# Swaps in a nanobody against a DUF1877 protein

The target is a DUF1877 domain-containing protein from Actinomycetes: MSMIGEYLRVTAAELERAIQDPDWALDLVEEVQDAEEQSEPTPAEARHFSTYKTWDLLRFLLARAEFPVNVIHGEEPFAEDDDWGYGPPSYLRPERVRLAAQALRTITYDQLISDVDPSELTRAEVYPLGWDEPRSLDWGRDRYEGLAHYFQAAAAADDAILVWLD

The starting binder is a 122-residue nanobody (VHH): QVQLVESGGGLVQPGGSLRLSCAASGFTLSKADDTWVRQAPGKGPEWIADINKGGNTDRDDSTKGRFTISRDNAKNTLYLQMTSLKPEDTALYYCTALGVEYDGGWYRYFYRGPGTQVTVSS

The predicted pose of the binder on its target:
């Protein structure tokens, strides 16, 4: 499996429990992922989201734009074991989710890729390789726009978000 | 000092087999997402196969199951077993490793080797 960006919306109570009991949080992740693979919820109802393999492209673009919230890795790590995948899982508190949702709505993908040459991705060693093709930058558009919708729904519900790479 | 060093390339006839090795030092392959990539002259890099931290593998269907990635964690070495080689497999083959860690801040590392040439010619 390639390295994949993963997100789970959680309530404040669920966040508190996840921090205290990361194994419970892993069970919750599996339960939600299984359920949503079958039910295919609406964007406003979905708890799980994935940037799939585009996470490093989005990290590069957002860093270049000085985006105010770390929506790719999260901001506060909490389980330092390797069970979650690559690096520790992290979370964004509801106030950070709201700030991120505002910024994602304001900063369009077209603005993010403005004046970006695909060769910059190769020089920065952005994962995965193959950025020197025409239209390579279009690859992240659907996932960025999905991320923006996901964060907007989370912000409206006053949710926190767990963030990890699997 | 971080290094990835590939070996096992060379000239081989069509239909032949090769096993490429990628020896890592200065970091642990089993904590990373490891990949074999090839690049033919005048073309962009082409992903071949990867193996993740958990040992699960994925590979590109364009090779039709002829190439198999594996990793020996004890030797800190990545392998690519290639069979039924064709002239269009001629390329520079190299390995990469991507990892992410947190140590007071997020640390992303991406390493690549210089590659080993594979030439398939009758």
């Amino acid at each position: 499996m390639s390295m994949i960006g993963e997100y789970l919306r959680v309530t404040a109570a669920e966040l508190e429990r996840a921090i205290q009991d990361p194994d419970w949080a892993l069970d919750l992740v599996e339960e939600v992922q299984d359920a949503e693979e079958q039910s295919e919820p609406t964007p406003a109802e979905a708890r799980h989201f994935s940037t799939y393999k585009t996470w490093d492209l989005l990290r590069f673009l957002l860093a270049r734009a000085e985006f105010p919230v770390n929506v790719i890795h999260g901001e506060e790590p909490f389980a330092e074991d390797d069970d979650w995948g690559y690096g520790p899982p992290s979370y964004l508190r509801p106030e950070r989710v709201r700030l991120a949702a505002q910024a994602l709505r304001t900063i369009t993908y077209d603005q993010l890729i403005s004046d970006v040459d695909p060769s910059e991705l190769t020089r920065a060693e952005v994962y995965p390789l193959g950025w020197d093709e025409p239209r390579s930058l279009d690859w992240g558009r659907d996932r960025y726009e999905g991320l923006a919708h996901y964060f907007q729904a989370a912000a409206a519900a006053d949710d926190a978000i767990l963030v990890w790479l699997d | 000092q971080v290094q990835l060093v590939e070996s096992g390339g060379g000239l081989v006839q069509p239909g032949g087999s090769l096993r490429l090795s990628c020896a890592a030092s200065g970091f642990t392959l089993s904590k990373a997402d490891d990949t074999w990539v090839r690049q033919a002259p005048g073309k962009g890099p082409e992903w071949i196969a990867d193996i993740n931290k958990g040992g699960n593998t994925d590979r590109d269907d364009s090779t039709k199951g002829r190439f198999t990635i594996s990793r020996d964690n004890a030797k800190n070495t990545l392998y690519l077993q290639m069979t039924s080689l064709k002239p269009e497999d001629t390329a520079l083959y190299y390995c990469t490793a991507l990892g992410v860690e947190y140590d007071g801040g997020w640390y992303r590392y991406f390493y690549r080797g210089p590659g080993t040439q594979v030439t398939v010619s009758s």

The site on the target is built largely from loops, including M1 to M3, H73 and G74, G85 to P88, and E125 to L129. Helical residues W55, D56 and R59 and strand residues P77, L165 and D166 also contribute. Numbering runs sequentially along each chain, without an antibody scheme, and CDR1, CDR2 and CDR3 are the nanobody's binding loops.

All structures and outcomes here are computed predictions, not measurements. Each variant is made from the best design so far and compared with it.

## F110D

Problem. Binder F110, in CDR3, rests against target E125 and L129. True or false: F110D strengthens predicted binding.

Solution. False; predicted binding gets much weaker. The variant cannot be placed reliably, so its contacts are unknown. Aspartate probably costs twice, removing a broad ring and bringing a negative charge near the acidic E125.

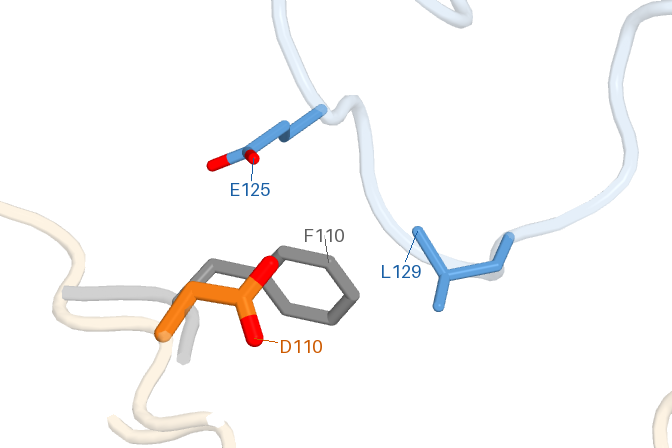
The F110D swap, with the old side chain in gray, the new one in orange, and target E125 and L129 in blue. Each close-up shows one of several predicted models, with close polar atoms joined by dashes; the text follows the consensus of the predictions, so the two can differ.

## V100H

Problem. In CDR3, binder V100 sits against target W55, H73 and L165, and its backbone hydrogen-bonds to that of G87. Is binding expected to get worse or better with V100H?

Solution. Much worse, most likely. No dependable binding geometry emerges. The larger, more polar histidine may fit poorly in these mostly hydrophobic surroundings and disturb the backbone pairing.

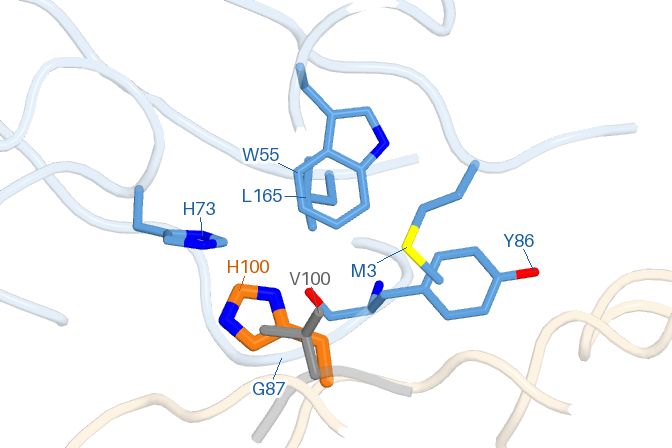
V100H laid onto the earlier design's pose, with target W55, H73, G87 and L165.

## T57Q

Problem. Binder T57, in CDR2, only grazes target M1. How would you characterise the predicted effect of T57Q?

Solution. Unfavourable: predicted binding suffers, and the variant's placement is uncertain. So faint a contact does not explain the loss. Perhaps the branched threonine helps CDR2 hold its shape.

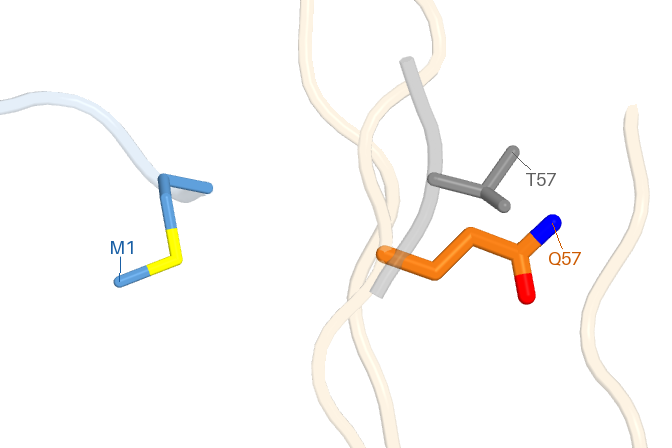
T57Q beside target M1.

## W106T

Problem. Binder W106, in CDR3, lies against target H73 and P88 and hydrogen-bonds to the backbone of G74. Gain, loss or no change in modelled binding from W106T?

Solution. A large loss, with no trustworthy model of the complex. Threonine can form hydrogen bonds, but it is probably too short to reach G74 or cover the surface that tryptophan spans.

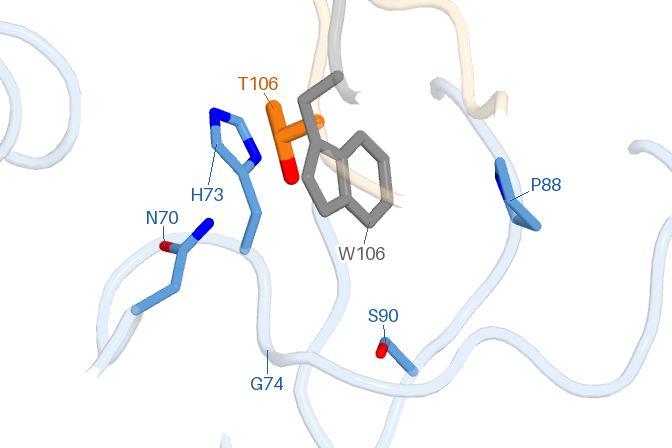
W106T laid onto the earlier design's pose, with target H73, G74, P88 and S90.

## N52V

Problem. Binder N52, in CDR2, leans on target M1. Is the interaction likely to be reinforced by N52V?

Solution. No, it is predicted to be badly undermined, and the binding arrangement is unresolved. Valine might seem a natural partner for methionine, but the target's chain end also presents polar backbone groups, which may suit asparagine's amide better.

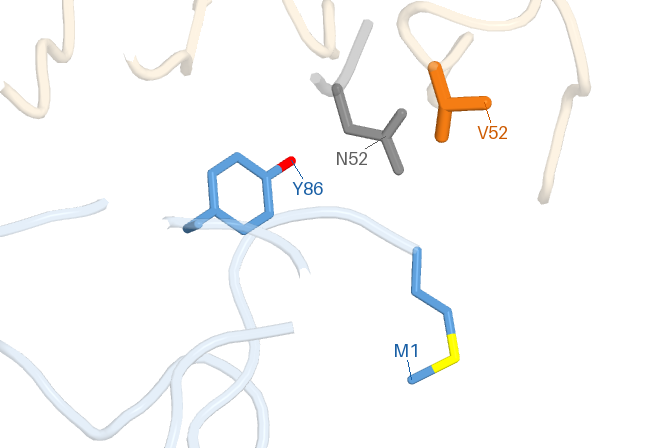
N52V with target M1 and Y86.

## F110S

Problem. Serine now replaces binder F110, the CDR3 ring that meets target E125 and L129. True or false: F110S strengthens predicted binding.

Solution. False; predicted binding gets weaker, and the new contacts cannot be assigned. Neutral serine does less harm than aspartate, which suggests that losing the ring is costly in itself and that negative charge adds a further penalty.

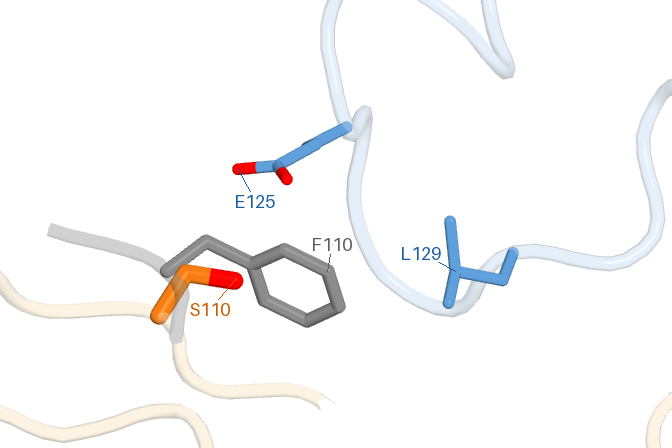
F110S with target E125 and L129.

## R108Y

Problem. Binder R108, in CDR3, presses against target D56, forms a salt bridge with it and hydrogen-bonds to the backbone of E125. It also lies near the target's positively charged R59. Is binding expected to get worse or better with R108Y?

Solution. Worse, most likely, and the variant has no well-defined position on the target. Tyrosine removes any repulsion from R59 but cannot form the salt bridge, which appears to matter more.

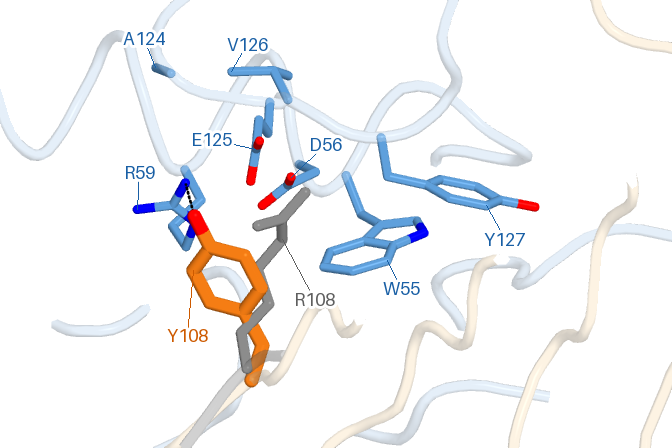
R108Y among target W55, D56, R59, E125 and Y127.

## N56W

Problem. Binder N56, in CDR2, makes only glancing contact with target M1. How would you characterise the predicted effect of N56W?

Solution. Strongly unfavourable: predicted binding suffers greatly, and the modelled complex is too uncertain to read. The original contact offers little explanation, though a bulky, rigid ring may be hard to accommodate at this edge of the interface.

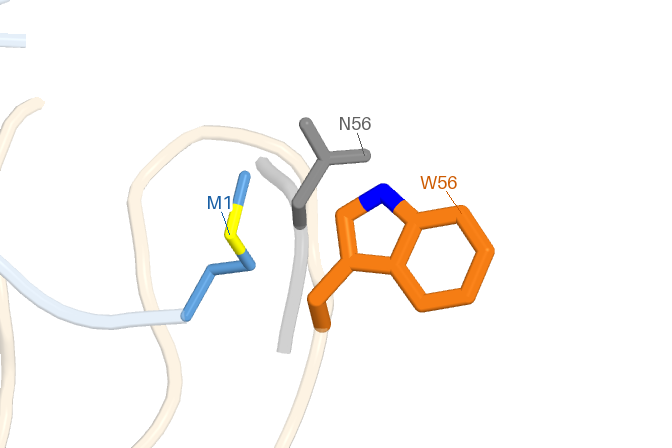
N56W beside target M1.

## W106F

Problem. Phenylalanine takes the place of binder W106, the CDR3 residue that covers target H73 and P88 and bonds to the G74 backbone. Gain, loss or no change in modelled binding from W106F?

Solution. A large loss, without a reliable placement. Aromatic character alone seems insufficient: phenylalanine is smaller and lacks the ring NH that donates a hydrogen bond. Together with W106T, this suggests that the site favours tryptophan's combination of breadth and a well-placed donor.

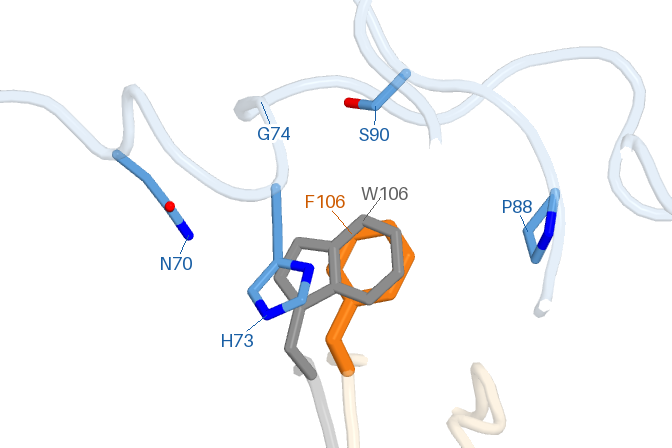
W106F with target H73, G74, P88 and S90.

## G54H

Problem. Binder G54, in CDR2, has no lasting contact with the target. Is the interaction likely to be reinforced by G54H?

Solution. Yes, it is predicted to be reinforced. The new histidine brushes target D166, while binder F110 loses its contact with target L129. Histidine may offer the acidic D166 a polar partner where glycine has no side chain, although so light a touch is an incomplete explanation. G54H is carried forward, and this variant replaces the starting binder as the best design so far.

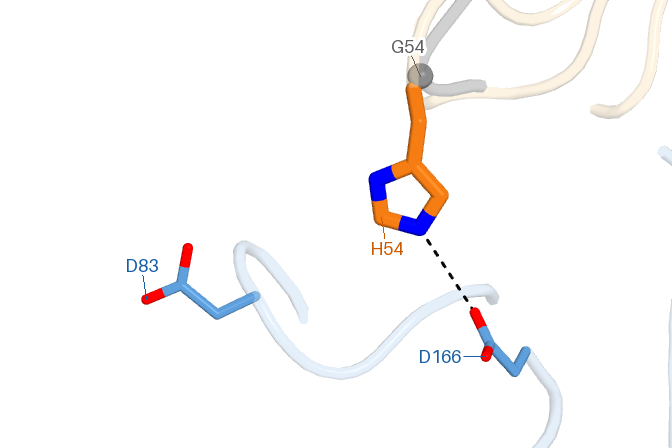
G54H with target D83 and D166.

## R108M

Problem. Methionine replaces binder R108, the CDR3 partner of target D56 and the E125 backbone. True or false: R108M strengthens predicted binding.

Solution. False; predicted binding gets much weaker. Methionine only skims target W55, D56 and Y127, and binder V100 loses its contacts with target W55 and H73. The salt bridge and hydrogen bond are gone. As with tyrosine, the likely lesson is that bulk cannot stand in for arginine's charged, hydrogen-bonding tip.

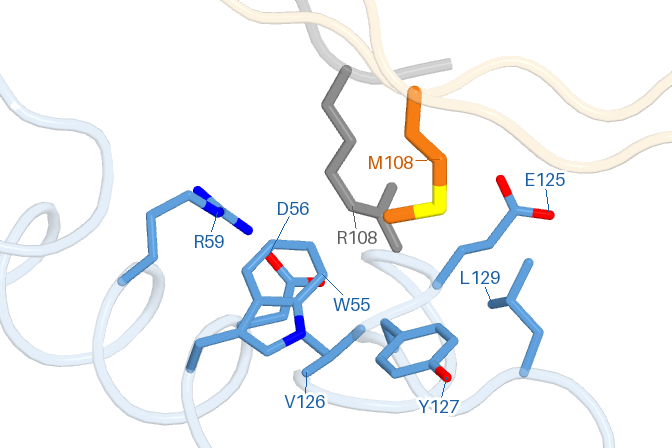
R108M among target W55, D56, R59, E125 and Y127.

## D33G

Problem. Binder D33, in CDR1, hydrogen-bonds to target Y127 and the M3 backbone in the starting design. In the best design so far, it simply rests against target M3 and Y86. Is binding expected to get worse or better with D33G?

Solution. Better, most likely. Glycine keeps only faint contact with M3 and Y86, but binder D50 gains a hydrogen bond to target Y127. Burying a carboxylate without polar partners is costly, so removing it may ease that penalty and let D50 engage the tyrosine. D33G is carried forward with G54H.

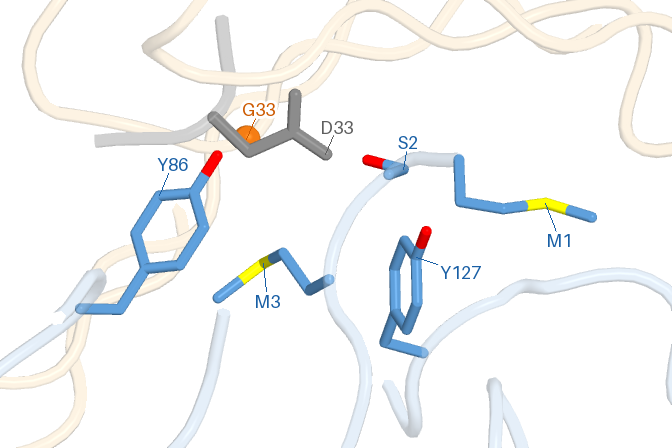
D33G with target M1, S2, M3, Y86 and Y127.

## S30N

Problem. Binder S30, in CDR1, makes no consistent contact with the target. How would you characterise the predicted effect of S30N?

Solution. Neutral: predicted binding is essentially unaltered. Asparagine also stays clear of the target, which probably explains the indifference. Elsewhere, binder H54 gains a hydrogen bond to target D166 without evident benefit. The swap is not kept.

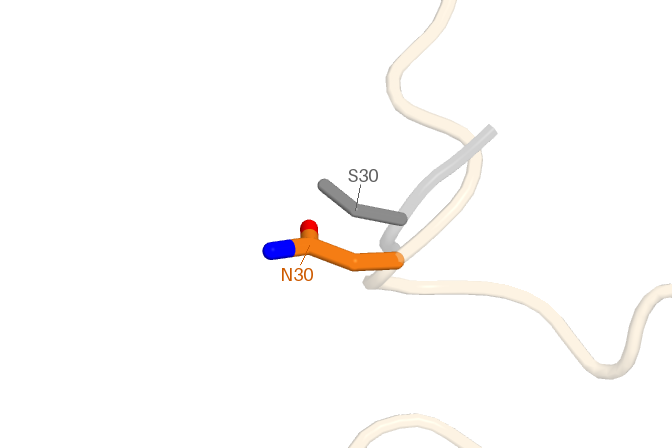
S30N, with no target residue near enough to be drawn.

## T35L

Problem. Binder T35, in CDR1, lightly touches target Y127. Gain, loss or no change in modelled binding from T35L?

Solution. A large loss. Leucine touches Y127 just as lightly, and binder R112 even gains a salt bridge with target E125, so the contacts do not explain the result. The larger side chain may disturb the nanobody's own packing beneath the interface.

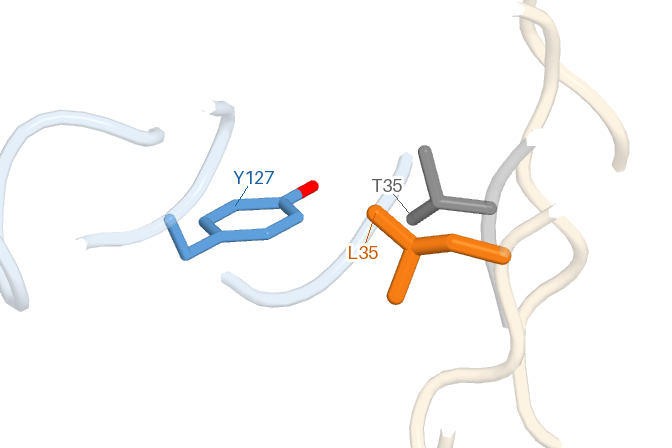
T35L beside target Y127.

## N52L

Problem. In the best design so far, binder N52 in CDR2 hydrogen-bonds to the backbone of target M1. Is the interaction likely to be reinforced by N52L?

Solution. No, it is predicted to be undermined. Leucine settles against target S2, without the bond to M1. Also lost are the hydrogen bond from binder D50 to target Y127 and the salt bridge from binder D58 to target K53. Since valine and leucine both fare poorly, asparagine's amide probably supports a local polar network that hydrocarbon side chains cannot.

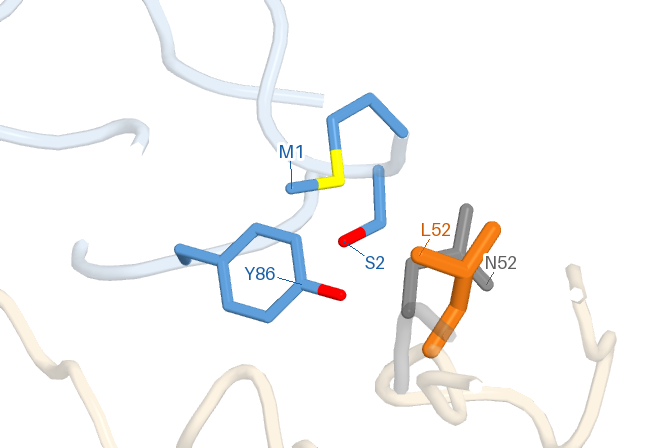
N52L with target M1, S2 and Y86.

## N56R

Problem. Arginine replaces binder N56, the CDR2 residue that just reaches target M1. True or false: N56R strengthens predicted binding.

Solution. False; predicted binding is essentially unchanged. Arginine makes the same marginal contact with M1, and the swap is not kept. Size alone is therefore unlikely to explain N56W: a flexible, charged side chain may turn towards solvent more easily than a rigid ring.

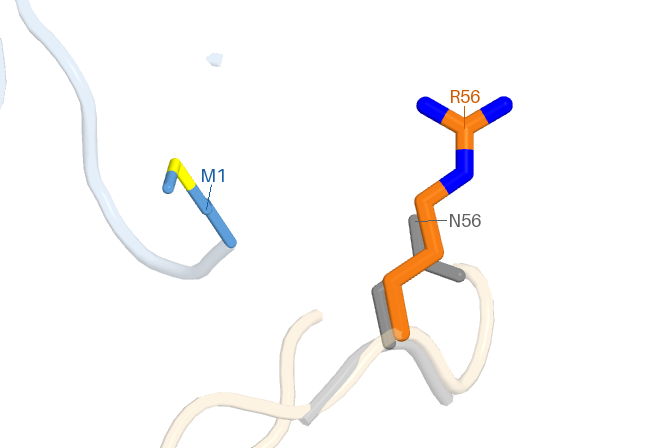
N56R beside target M1.

## G99L

Problem. Binder G99 lies in CDR3 between L98 and V100, which both meet the target, but has no persistent contact of its own. Is binding expected to get worse or better with G99L?

Solution. Better, most likely, and the swap is kept. Leucine makes no persistent target contact either, and binder V100 loses its contacts with target W55 and H73, so the interface does not account for the gain. Leucine may stiffen CDR3 or fill space within the binder. The same V100 contacts disappear with R108M, which suggests they are not the main cause of that variant's decline.

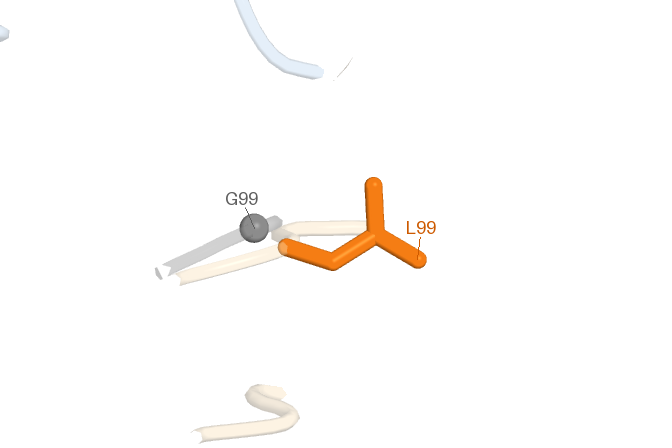
G99L, with no target residue near enough to be drawn.

## The design with D33G, G54H and G99L

The best design overall combines D33G, G54H and G99L. It is predicted to bind far better than the starting nanobody, and its interface is modelled with confidence.

Its sequence is: QVQLVESGGGLVQPGGSLRLSCAASGFTLSKAGDTWVRQAPGKGPEWIADINKHGNTDRDDSTKGRFTISRDNAKNTLYLQMTSLKPEDTALYYCTALLVEYDGGWYRYFYRGPGTQVTVSS

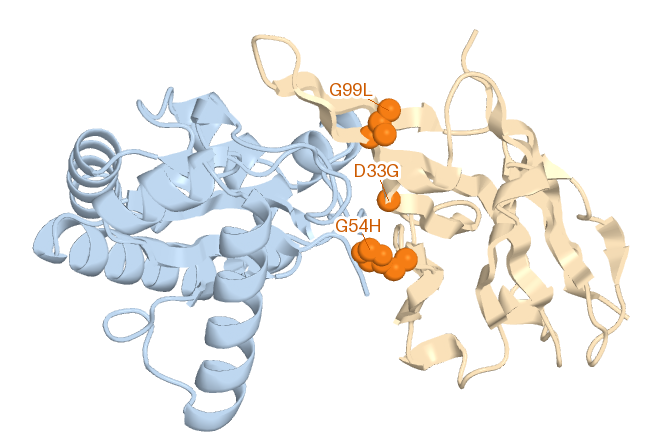
The whole final complex, with the target in pale blue, the binder in pale orange and the side chains that differ from the start as orange spheres.

## What this target wants from a binder

The predictions favour a CDR3 that combines hydrophobic coverage with precisely placed polar groups. Binder position 106 prefers tryptophan, covering target H73, P88 and S90 and bonding to the G74 backbone. Position 108 prefers arginine, linking target D56 and the E125 backbone. A compact valine suits position 100, beside target L165 and G87, and phenylalanine suits position 110, against target E125.

In CDR2, the predictions favour asparagine at 52, next to target M1, and histidine at 54, near target D166. They also prefer glycine to aspartate at binder position 33 and leucine to glycine at 99, possibly for indirect reasons.

Other modelled contacts go untested by swaps. Binder L98 meets target M3, W55 and Y127, binder Y102 meets target P77 and P88, and binder K53 holds target G85 and Y86. Binder D50 and D58 pair with target Y127 and K53, respectively, while framework V37 and P45 rest on target L129 and T122.

The predictions argue against smaller side chains at binder positions 106 and 110, especially an acid at 110, and against uncharged replacements at 108, hydrophobic ones at 52 and histidine at 100. Light contact does not guarantee spare room, either: leucine at 35, tryptophan at 56 and glutamine at 57 each enlarge a residue that scarcely reaches the target, and each weakens predicted binding.